# Side-chain swaps in a minibinder designed against YceD

The target was the large ribosomal RNA subunit accumulation protein YceD, from Pseudomonadota.

Target sequence: MYINNVKFARSNQQQKGVLDLKKLSRVQEIDDYAGEIDYELVGFVDKLNRPTLSLRVCGTIHTLCQNCLQPMDVAIDNTSRITVFFSEEDLDAALFADSGSGVEDGVVAEEEFDIMQLVEDEIIMLLPYATKHETCVGMSYADKAENPFEVLKKII

Starting binder sequence: RRYKRAMKKLKQLLDLGGPNDEVKLLKQIRAIADILRESTSDERQRRAAEEIEEIADELIAAQ

Folding the sequences together gives this model.
């Protein structure tokens, strides 16, 4: 589903929906997540006259912990504020500006902005951590020497 | 676009990873790196995200 994100914001438009996690292929690639997730996208203009989107994503995620095989029901309720900028340069400037911009999240103005990708990306970022449900932490003496997540940290 | 949000999430996931890693956590990291890659026009950042995806793929395949 596509919108003009500037017009959506300036017209105070609203779009609601419900997504079935079983139908989200990118979510299913990670694990066998189940549940229905409600979303609400609301457009407005912020105090600096910038087009802005508020995305709320909420619901209950049903899954199994792969380590303990116990059912996990995790409630999510997250609201993201996304500022719309008219160029990549303006977006980069706002994101790299220290404390003064107040922008945590941004997109560039688009006449055909994909809402479903926005919502699915948000869901992916909210998926529960399997290791936090498991109280076990790394125990092996040898495992410390070749932690693959340390290799990945060096790239960023 | 969503670069800063995705990077924050990626750092959180990488801090949780340890020797007792899960394929599920690696798949989450790969999905976040995909979001990062599509969220930036900077070639260095895009290549870094691609490298994370490749390494995560290799680690998942080794499981």

All structures and binding outcomes described here were predicted by computation, and none was measured.

1. The binder swaps Lys9→Arg/Gln45→Arg made the modelled interaction stronger than that of the starting design. In helix 1, Lys9 had hydrogen-bonded to the backbone of target Met125; Arg9 also reached that of Leu127, as its broad guanidinium group allows. In helix 3, Gln45 had only grazed target Phe96, whereas Arg45 lay against it and formed a salt bridge with Asp92. Either swap could have supplied the gain. This variant became the reference, the design on which further swaps were made and judged.

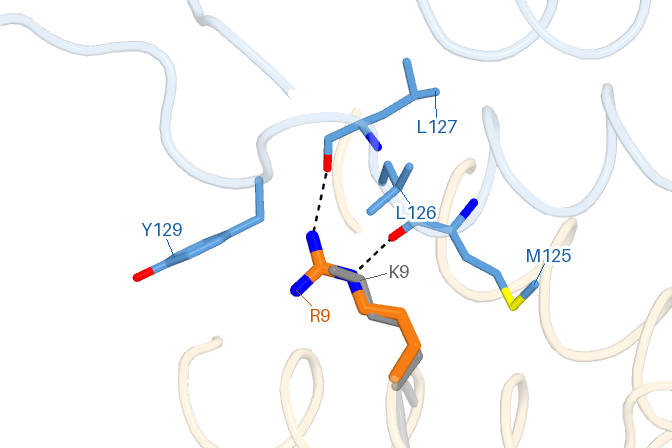
Lys9→Arg near target Met125, Leu127 and Tyr129, with the old side chain gray, the new one orange and target residues blue. Only one of the repeated predictions is pictured each time, with dashes for its possible hydrogen bonds; the text goes by what most predictions agree on, which may be fewer bonds.

2. With Arg2→Ile/Asn20→Ile/Ala48→Tyr, the modelled interaction weakened. Near the binder's N-terminus, Arg2 had formed salt bridges with target Asp105 and Glu122, which the uncharged isoleucine gave up for contact with Asp121 and Met125. Ile20 met target Gln66 and Tyr48 met target Ile155 and Ile156, but these additions apparently did not compensate. The reference was kept.

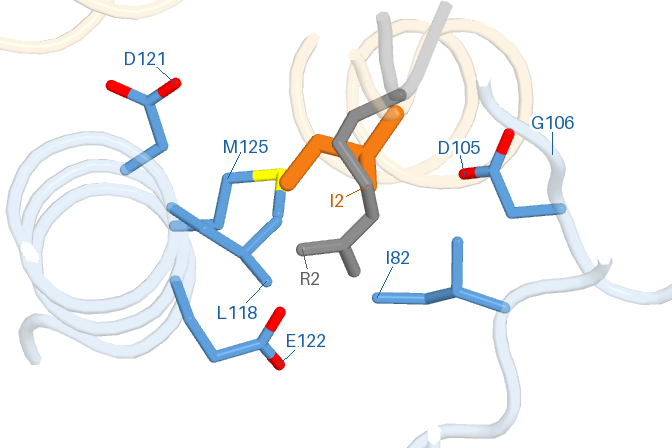
Arg2→Ile with target Asp105, Asp121, Glu122 and Met125.

3. Leu14→Ile/Ile55→Trp gave a much weaker modelled interaction and was discarded. Both binder residues had rested on the target's C-terminal region, Leu14 against Phe149, Leu152, Lys153 and Ile156, and Ile55 against Leu152 and Ile155. The variant could not be placed reliably on the target. Branching close to the backbone or a bulky indole might have spoiled the fit, but there were no dependable contacts to check.

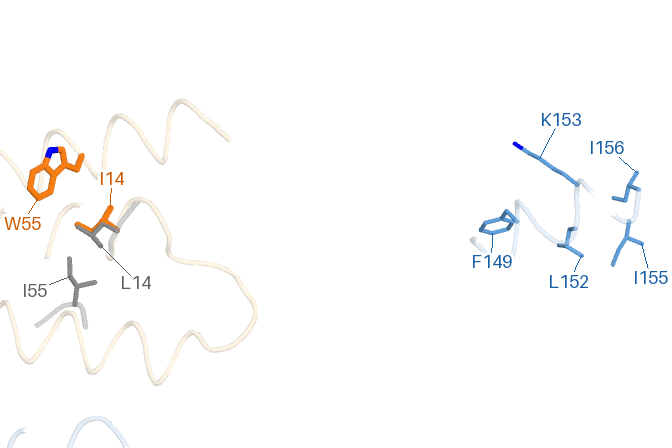
Leu14→Ile/Ile55→Trp with target Phe149, Leu152, Lys153, Ile155 and Ile156.

4. Asn20→Ile/Asp21→Asn/Gln28→Tyr greatly weakened the modelled interaction, leaving the reference unchanged. In helix 2, Tyr28 retained the glutamine's hydrogen bonds to the backbone of target Ile124 and Leu127 and added contact with Tyr129. In the preceding loop, Ile20 also met target Tyr129, while position 21 left target Phe149. The binder shifted and lost contacts with target Leu152 and Ile156, suggesting that local gains came at a cost elsewhere.

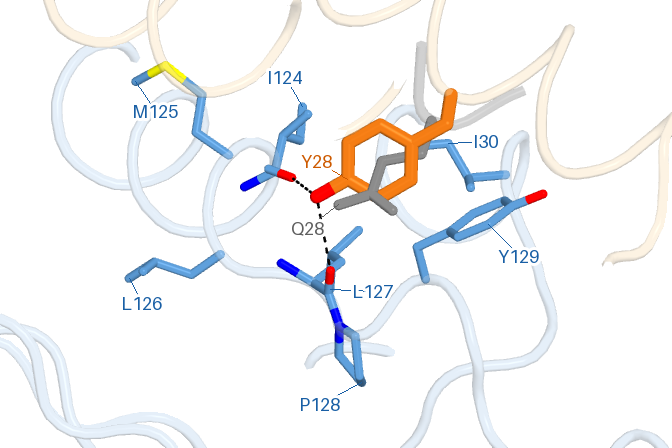
Gln28→Tyr with target Ile30, Ile124, Leu127 and Tyr129.

5. After Lys4→Arg/Lys24→Arg, the modelled interaction grew stronger. Arg4, in helix 1, kept a hydrogen bond to the backbone of target Val103 and added bonds to Leu95 and Asp105. Arg24, in helix 2, lost the lysine's salt bridge with target Asp31 and its bond to Thr131, but bonded to Tyr33 and the backbone of Pro128 and Tyr129. Since charge was unchanged, arginine's reach and extra hydrogen-bond donors were a likely explanation. Both swaps entered the reference.

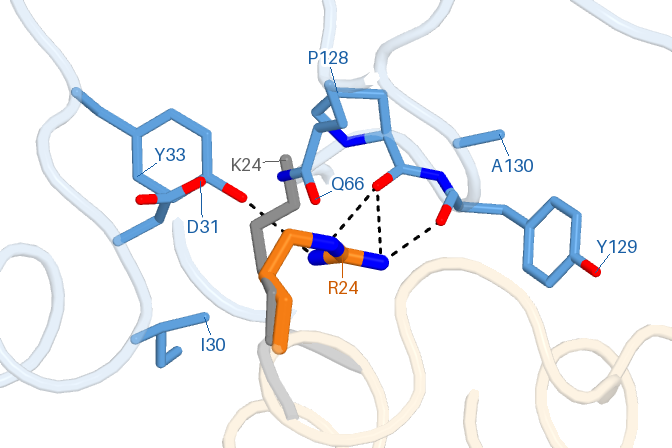
Lys24→Arg with target Asp31, Tyr33, Pro128 and Tyr129.

6. The variant Leu14→Ile/Asp21→Gly had a far weaker modelled interaction and was dropped. Binder Leu14 had touched target Leu152, Lys153 and Ile156, and binder Asp21 had touched target Gln66. No trustworthy bound arrangement emerged after the swaps. The same had happened in variant 3, which cast suspicion on the shared Ile14 without isolating it.

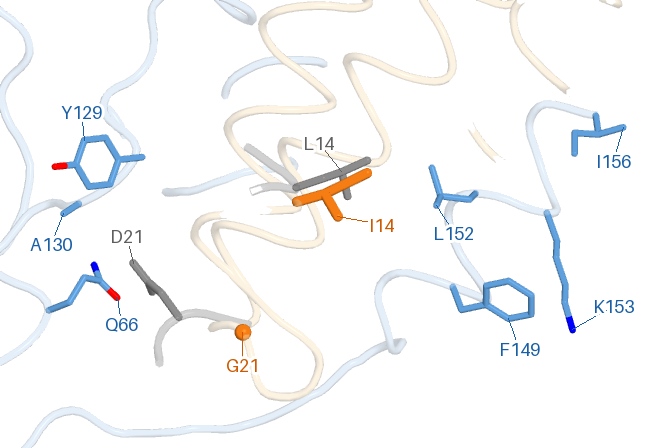
Leu14→Ile/Asp21→Gly with target Gln66, Leu152, Lys153 and Ile156.

7. Ala6→Val/Lys27→Asn left the modelled interaction much weaker. Locally the swaps looked harmless: Val6 made fuller contact with target Met125, and Asn27 stayed against target Ile30 while bonding to the backbone there and at Glu29. Farther along helix 1, however, the binder lost contacts with target Leu152 and Ile156. Those losses may have mattered, as the local contacts did not explain the result. Neither swap was retained.

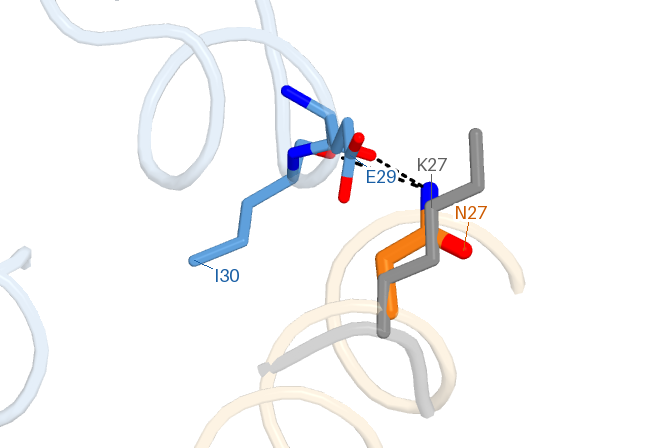
Lys27→Asn beside target Glu29 and Ile30.

8. With Ala6→Leu/Leu13→Tyr, both in helix 1, the modelled interaction became far weaker. Ala6 had sat near target Met125, and Leu13 against target Tyr129. The variant docked differently, with Leu6 on target Leu152 and Ile156, and Tyr13 on target Asn147 and Pro148. The larger side chains perhaps did not fit the original arrangement, and the reference stood.

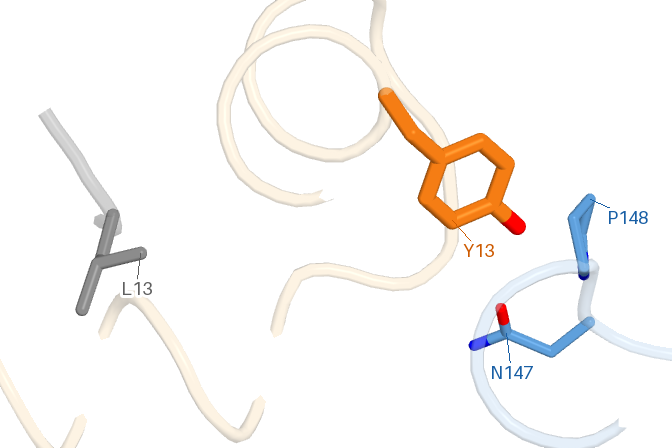
Leu13→Tyr near target Asn147 and Pro148, with the old binder superimposed on the new pose.

9. Tyr3→Val/Leu14→Thr sharply weakened the modelled interaction and was set aside. Binder Tyr3 had lain against target Phe96, and binder Leu14 against the target's C-terminal region. Neither replacement held a lasting contact, and binder Arg2 and Arg4 lost interactions too. Smaller, β-branched residues offer less surface and suit helices less well, so both ends of helix 1 may have loosened.

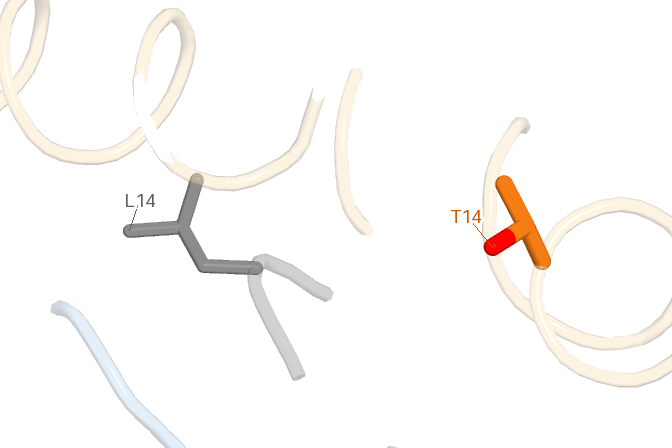
Leu14→Thr, with the old binder superimposed on the new pose and no target residue near enough to draw.

10. For Glu22→Asn/Gln28→His, the modelled interaction was much weaker, and the reference remained. Binder loop position 22 lost its contact with target Phe149. His28 touched target Ile30, Leu127 and Tyr129 but lacked the glutamine's hydrogen bonds to the target backbone, and the binder adopted a different pose. A rigid imidazole probably could not place its donors as the flexible amide had.

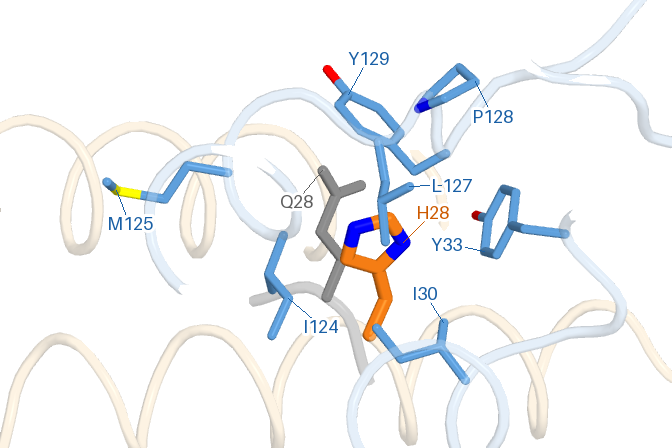
Gln28→His with target Ile30, Ile124, Leu127 and Tyr129.

11. Asn20→Ala/Gln28→His/Ile52→Val also made the modelled interaction far weaker. His28 again lacked the bonds to the backbone of target Ile124 and Leu127. Ala20 gave up contact with target Lys132, and position 52 in helix 3 moved from target Ile155 and Ile156 to Phe149 and Leu152. The repeated loss at position 28 supported a preference for glutamine, though the other swaps may have contributed. None was carried forward.

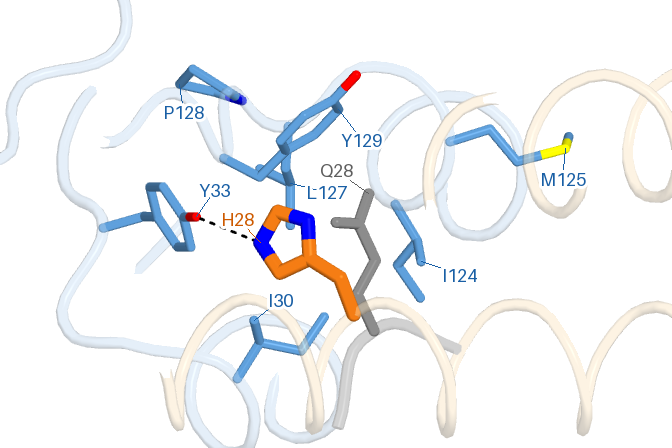
Gln28→His among target Ile30, Tyr33, Ile124 and Leu127.

12. Leu26→Lys/Arg30→Lys/Arg45→Pro produced a weaker modelled interaction and was not adopted. Binder Leu26 had contacted target Phe149, Arg30 had brushed target Glu29, and Arg45 had leaned on target Phe96. None of the replacements engaged the target consistently. Lysine is a poor substitute for leucine in nonpolar packing, and proline lacks arginine's reach, so several losses plausibly added up.

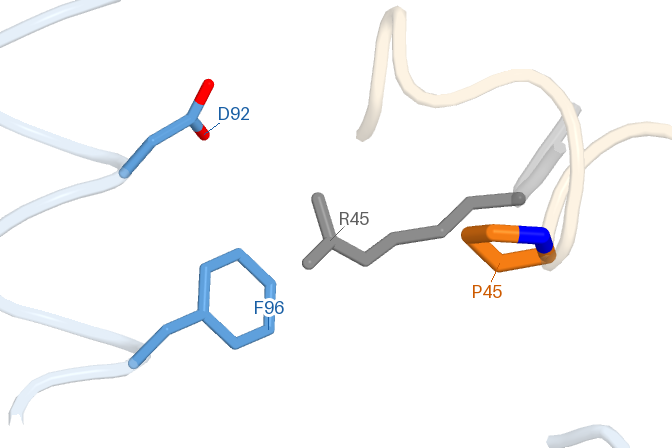
Arg45→Pro near target Asp92 and Phe96.

13. Arg2→Gly/Met7→Leu/Asp21→Gly strengthened the modelled interaction, and this variant became the reference. Gly2 surrendered the salt bridges with target Asp105 and Glu122, but binder Tyr3 gained contact with target Leu95 and a hydrogen bond from its own backbone to target Asp105. Binder Arg5 paired with both acids, so glycine may have let the N-terminus settle without leaving them unpartnered. Leu7 kept the methionine's contact with target Ile156. Gly21 lost touch with target Gln66, yet its presence here pointed further toward Ile14 as the trouble in variant 6.

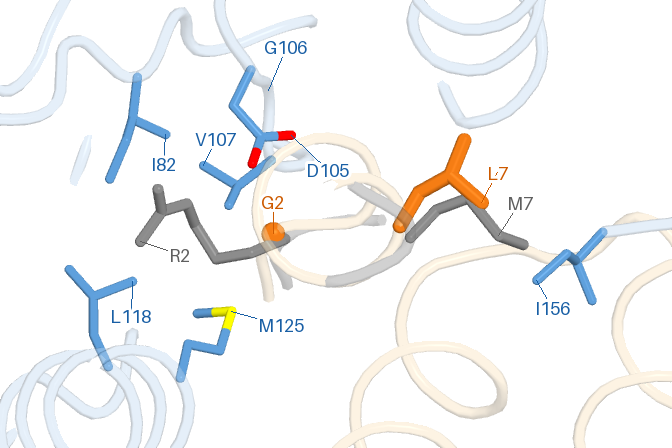
Arg2→Gly/Met7→Leu with target Ile82, Asp105, Gly106, Leu118 and Ile156.

14. With Arg5→Asn/Leu13→Phe, the modelled interaction was far weaker. Besides its salt bridges with target Asp105 and Glu122, binder Arg5 had lain along target Ile82 and Met125, while binder Leu13 had touched target Tyr129. A short, neutral asparagine could hardly fill the arginine's role, but the variant's placement was too uncertain to confirm this or to judge Phe13. The reference was retained.

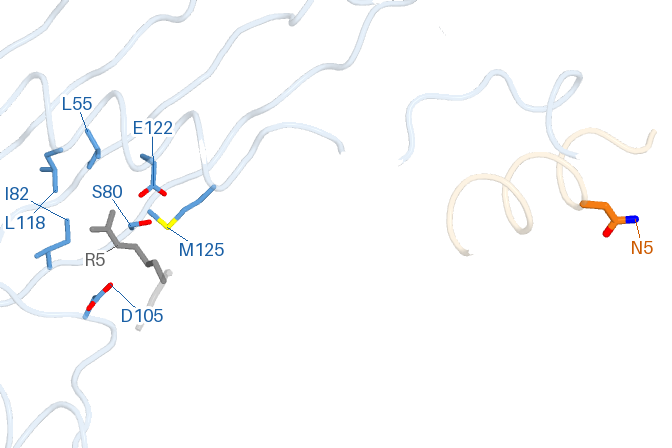
Arg5→Asn with target Ile82, Asp105, Glu122 and Met125, the variant superimposed on the earlier design's pose.

15. Leu14→Val/Glu22→Asp/Glu51→Arg greatly weakened the modelled interaction and was rejected. Val14 kept none of the leucine's contacts with target Asn147, Phe149 and Lys153. The shorter Asp22 lost a hydrogen bond to target Gln66, and Arg51 lost the glutamate's contact with target Leu152. A poorer hold on the target's C-terminal region was a plausible cause.

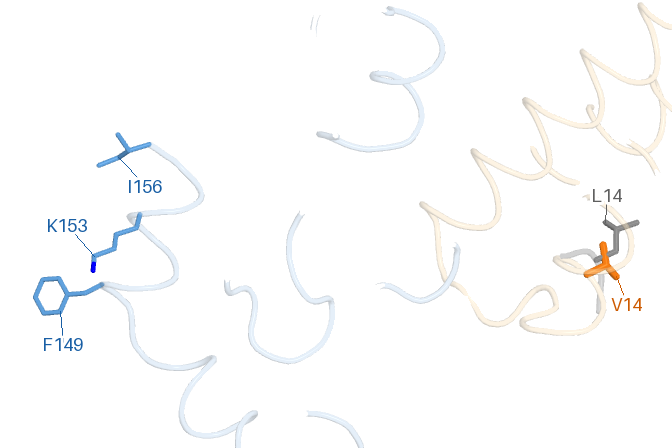
Leu14→Val near target Phe149, Lys153 and Ile156.

16. Leu14→Phe/Ala31→Val yielded a much weaker modelled interaction, so the reference stayed. Phe14 found no stable partner on the target, which suggested that hydrophobicity alone was insufficient there. In helix 2, Val31 added target Ile124 to the alanine's contact with Ile30, but the binder shifted. Extra bulk at either position could have displaced it.

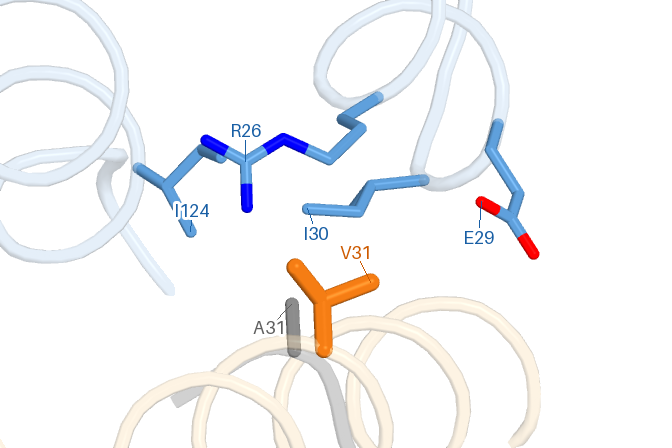
Ala31→Val with target Arg26, Glu29, Ile30 and Ile124.

17. After Arg24→Trp/Ile32→Pro/Thr40→Trp, the modelled interaction became far weaker. In the reference, Arg24 had formed a salt bridge with target Asp31 and hydrogen bonds to Thr131 and the Tyr129 backbone; Trp24 merely rested against target Tyr129 and Ala130. Pro32 lost contact with target Met125 and, lacking a backbone NH, may have distorted helix 2. The loop residue Trp40 made no persistent contact, and the binder moved. These swaps were discarded.

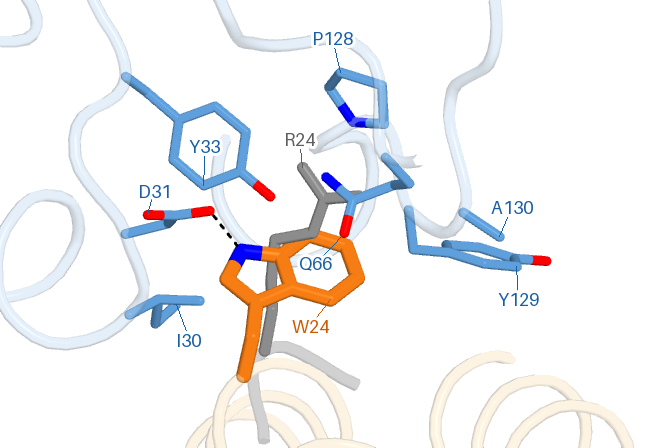
Arg24→Trp with target Asp31, Gln66, Tyr129 and Ala130.

18. Arg4→Lys/Glu22→Ala/Gln28→His made the modelled interaction much weaker and was not kept. Lys4 preserved hydrogen bonds to target Val103 and Asp105 but lost those to the backbone of Ala94 and Leu95. Ala22 could not bond to target Gln66, and His28 once more missed the backbone of target Ile124 and Leu127. Each swap thus removed hydrogen bonding, which probably contributed to the accompanying shift in pose.

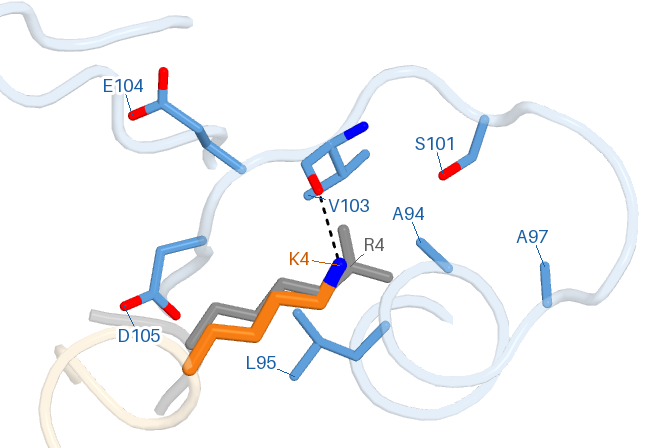
Arg4→Lys with target Ala94, Leu95, Val103 and Asp105.

The best design overall was variant 13, which carried Arg2→Gly/Lys4→Arg/Met7→Leu/Lys9→Arg/Asp21→Gly/Lys24→Arg/Gln45→Arg. Its modelled interaction was far stronger than that of the starting design, and its interface was predicted with confidence.

Final binder sequence: RGYRRALKRLKQLLDLGGPNGEVRLLKQIRAIADILRESTSDERRRRAAEEIEEIADELIAAQ

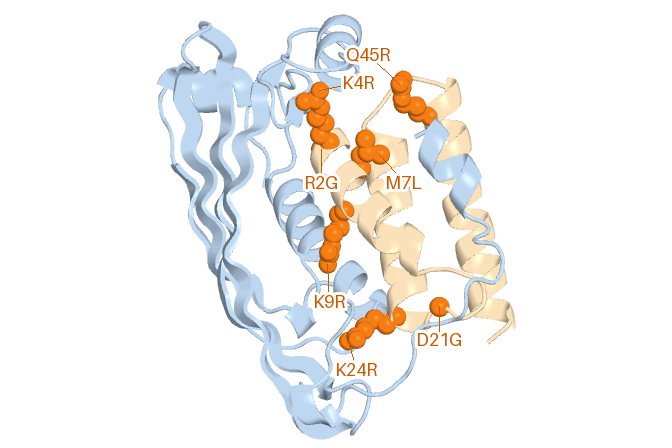
The whole final complex, with the target pale blue, the binder pale orange and the side chains that differ from the start as orange spheres.

Against YceD, the predictions favored long hydrogen-bond donors facing the target's acids and exposed backbone. Arginine suited binder position 4 at the backbone of target Ala94, Leu95 and Val103, position 5 at target Asp105 and Glu122, position 9 at the backbone of target Met125 and Leu127, and position 24 at target Asp31, Tyr129 and Thr131. Glutamine was preferred at position 28, probably for its slim shape as well as its bonds, since tyrosine kept those bonds in a variant that fared poorly.

The predictions also favored nonpolar cover for target Phe149, Leu152 and Ile156, supplied by binder residues including Leu7, Leu14, Leu26, Ile52 and Ile55. Binder Tyr3 and Arg45 covered target Phe96, while binder Leu13 and Ile32 met target Tyr129 and Met125, respectively. Glycine was accommodated at binder loop positions 2 and 21.

The disfavored variants replaced binder Leu14 with β-branched or aromatic residues, enlarged Ala6 or Ala31, put rings at positions 13, 24, 28 or 55, or introduced proline into a helix. Because every variant combined swaps, these preferences remained inferences about the individual positions.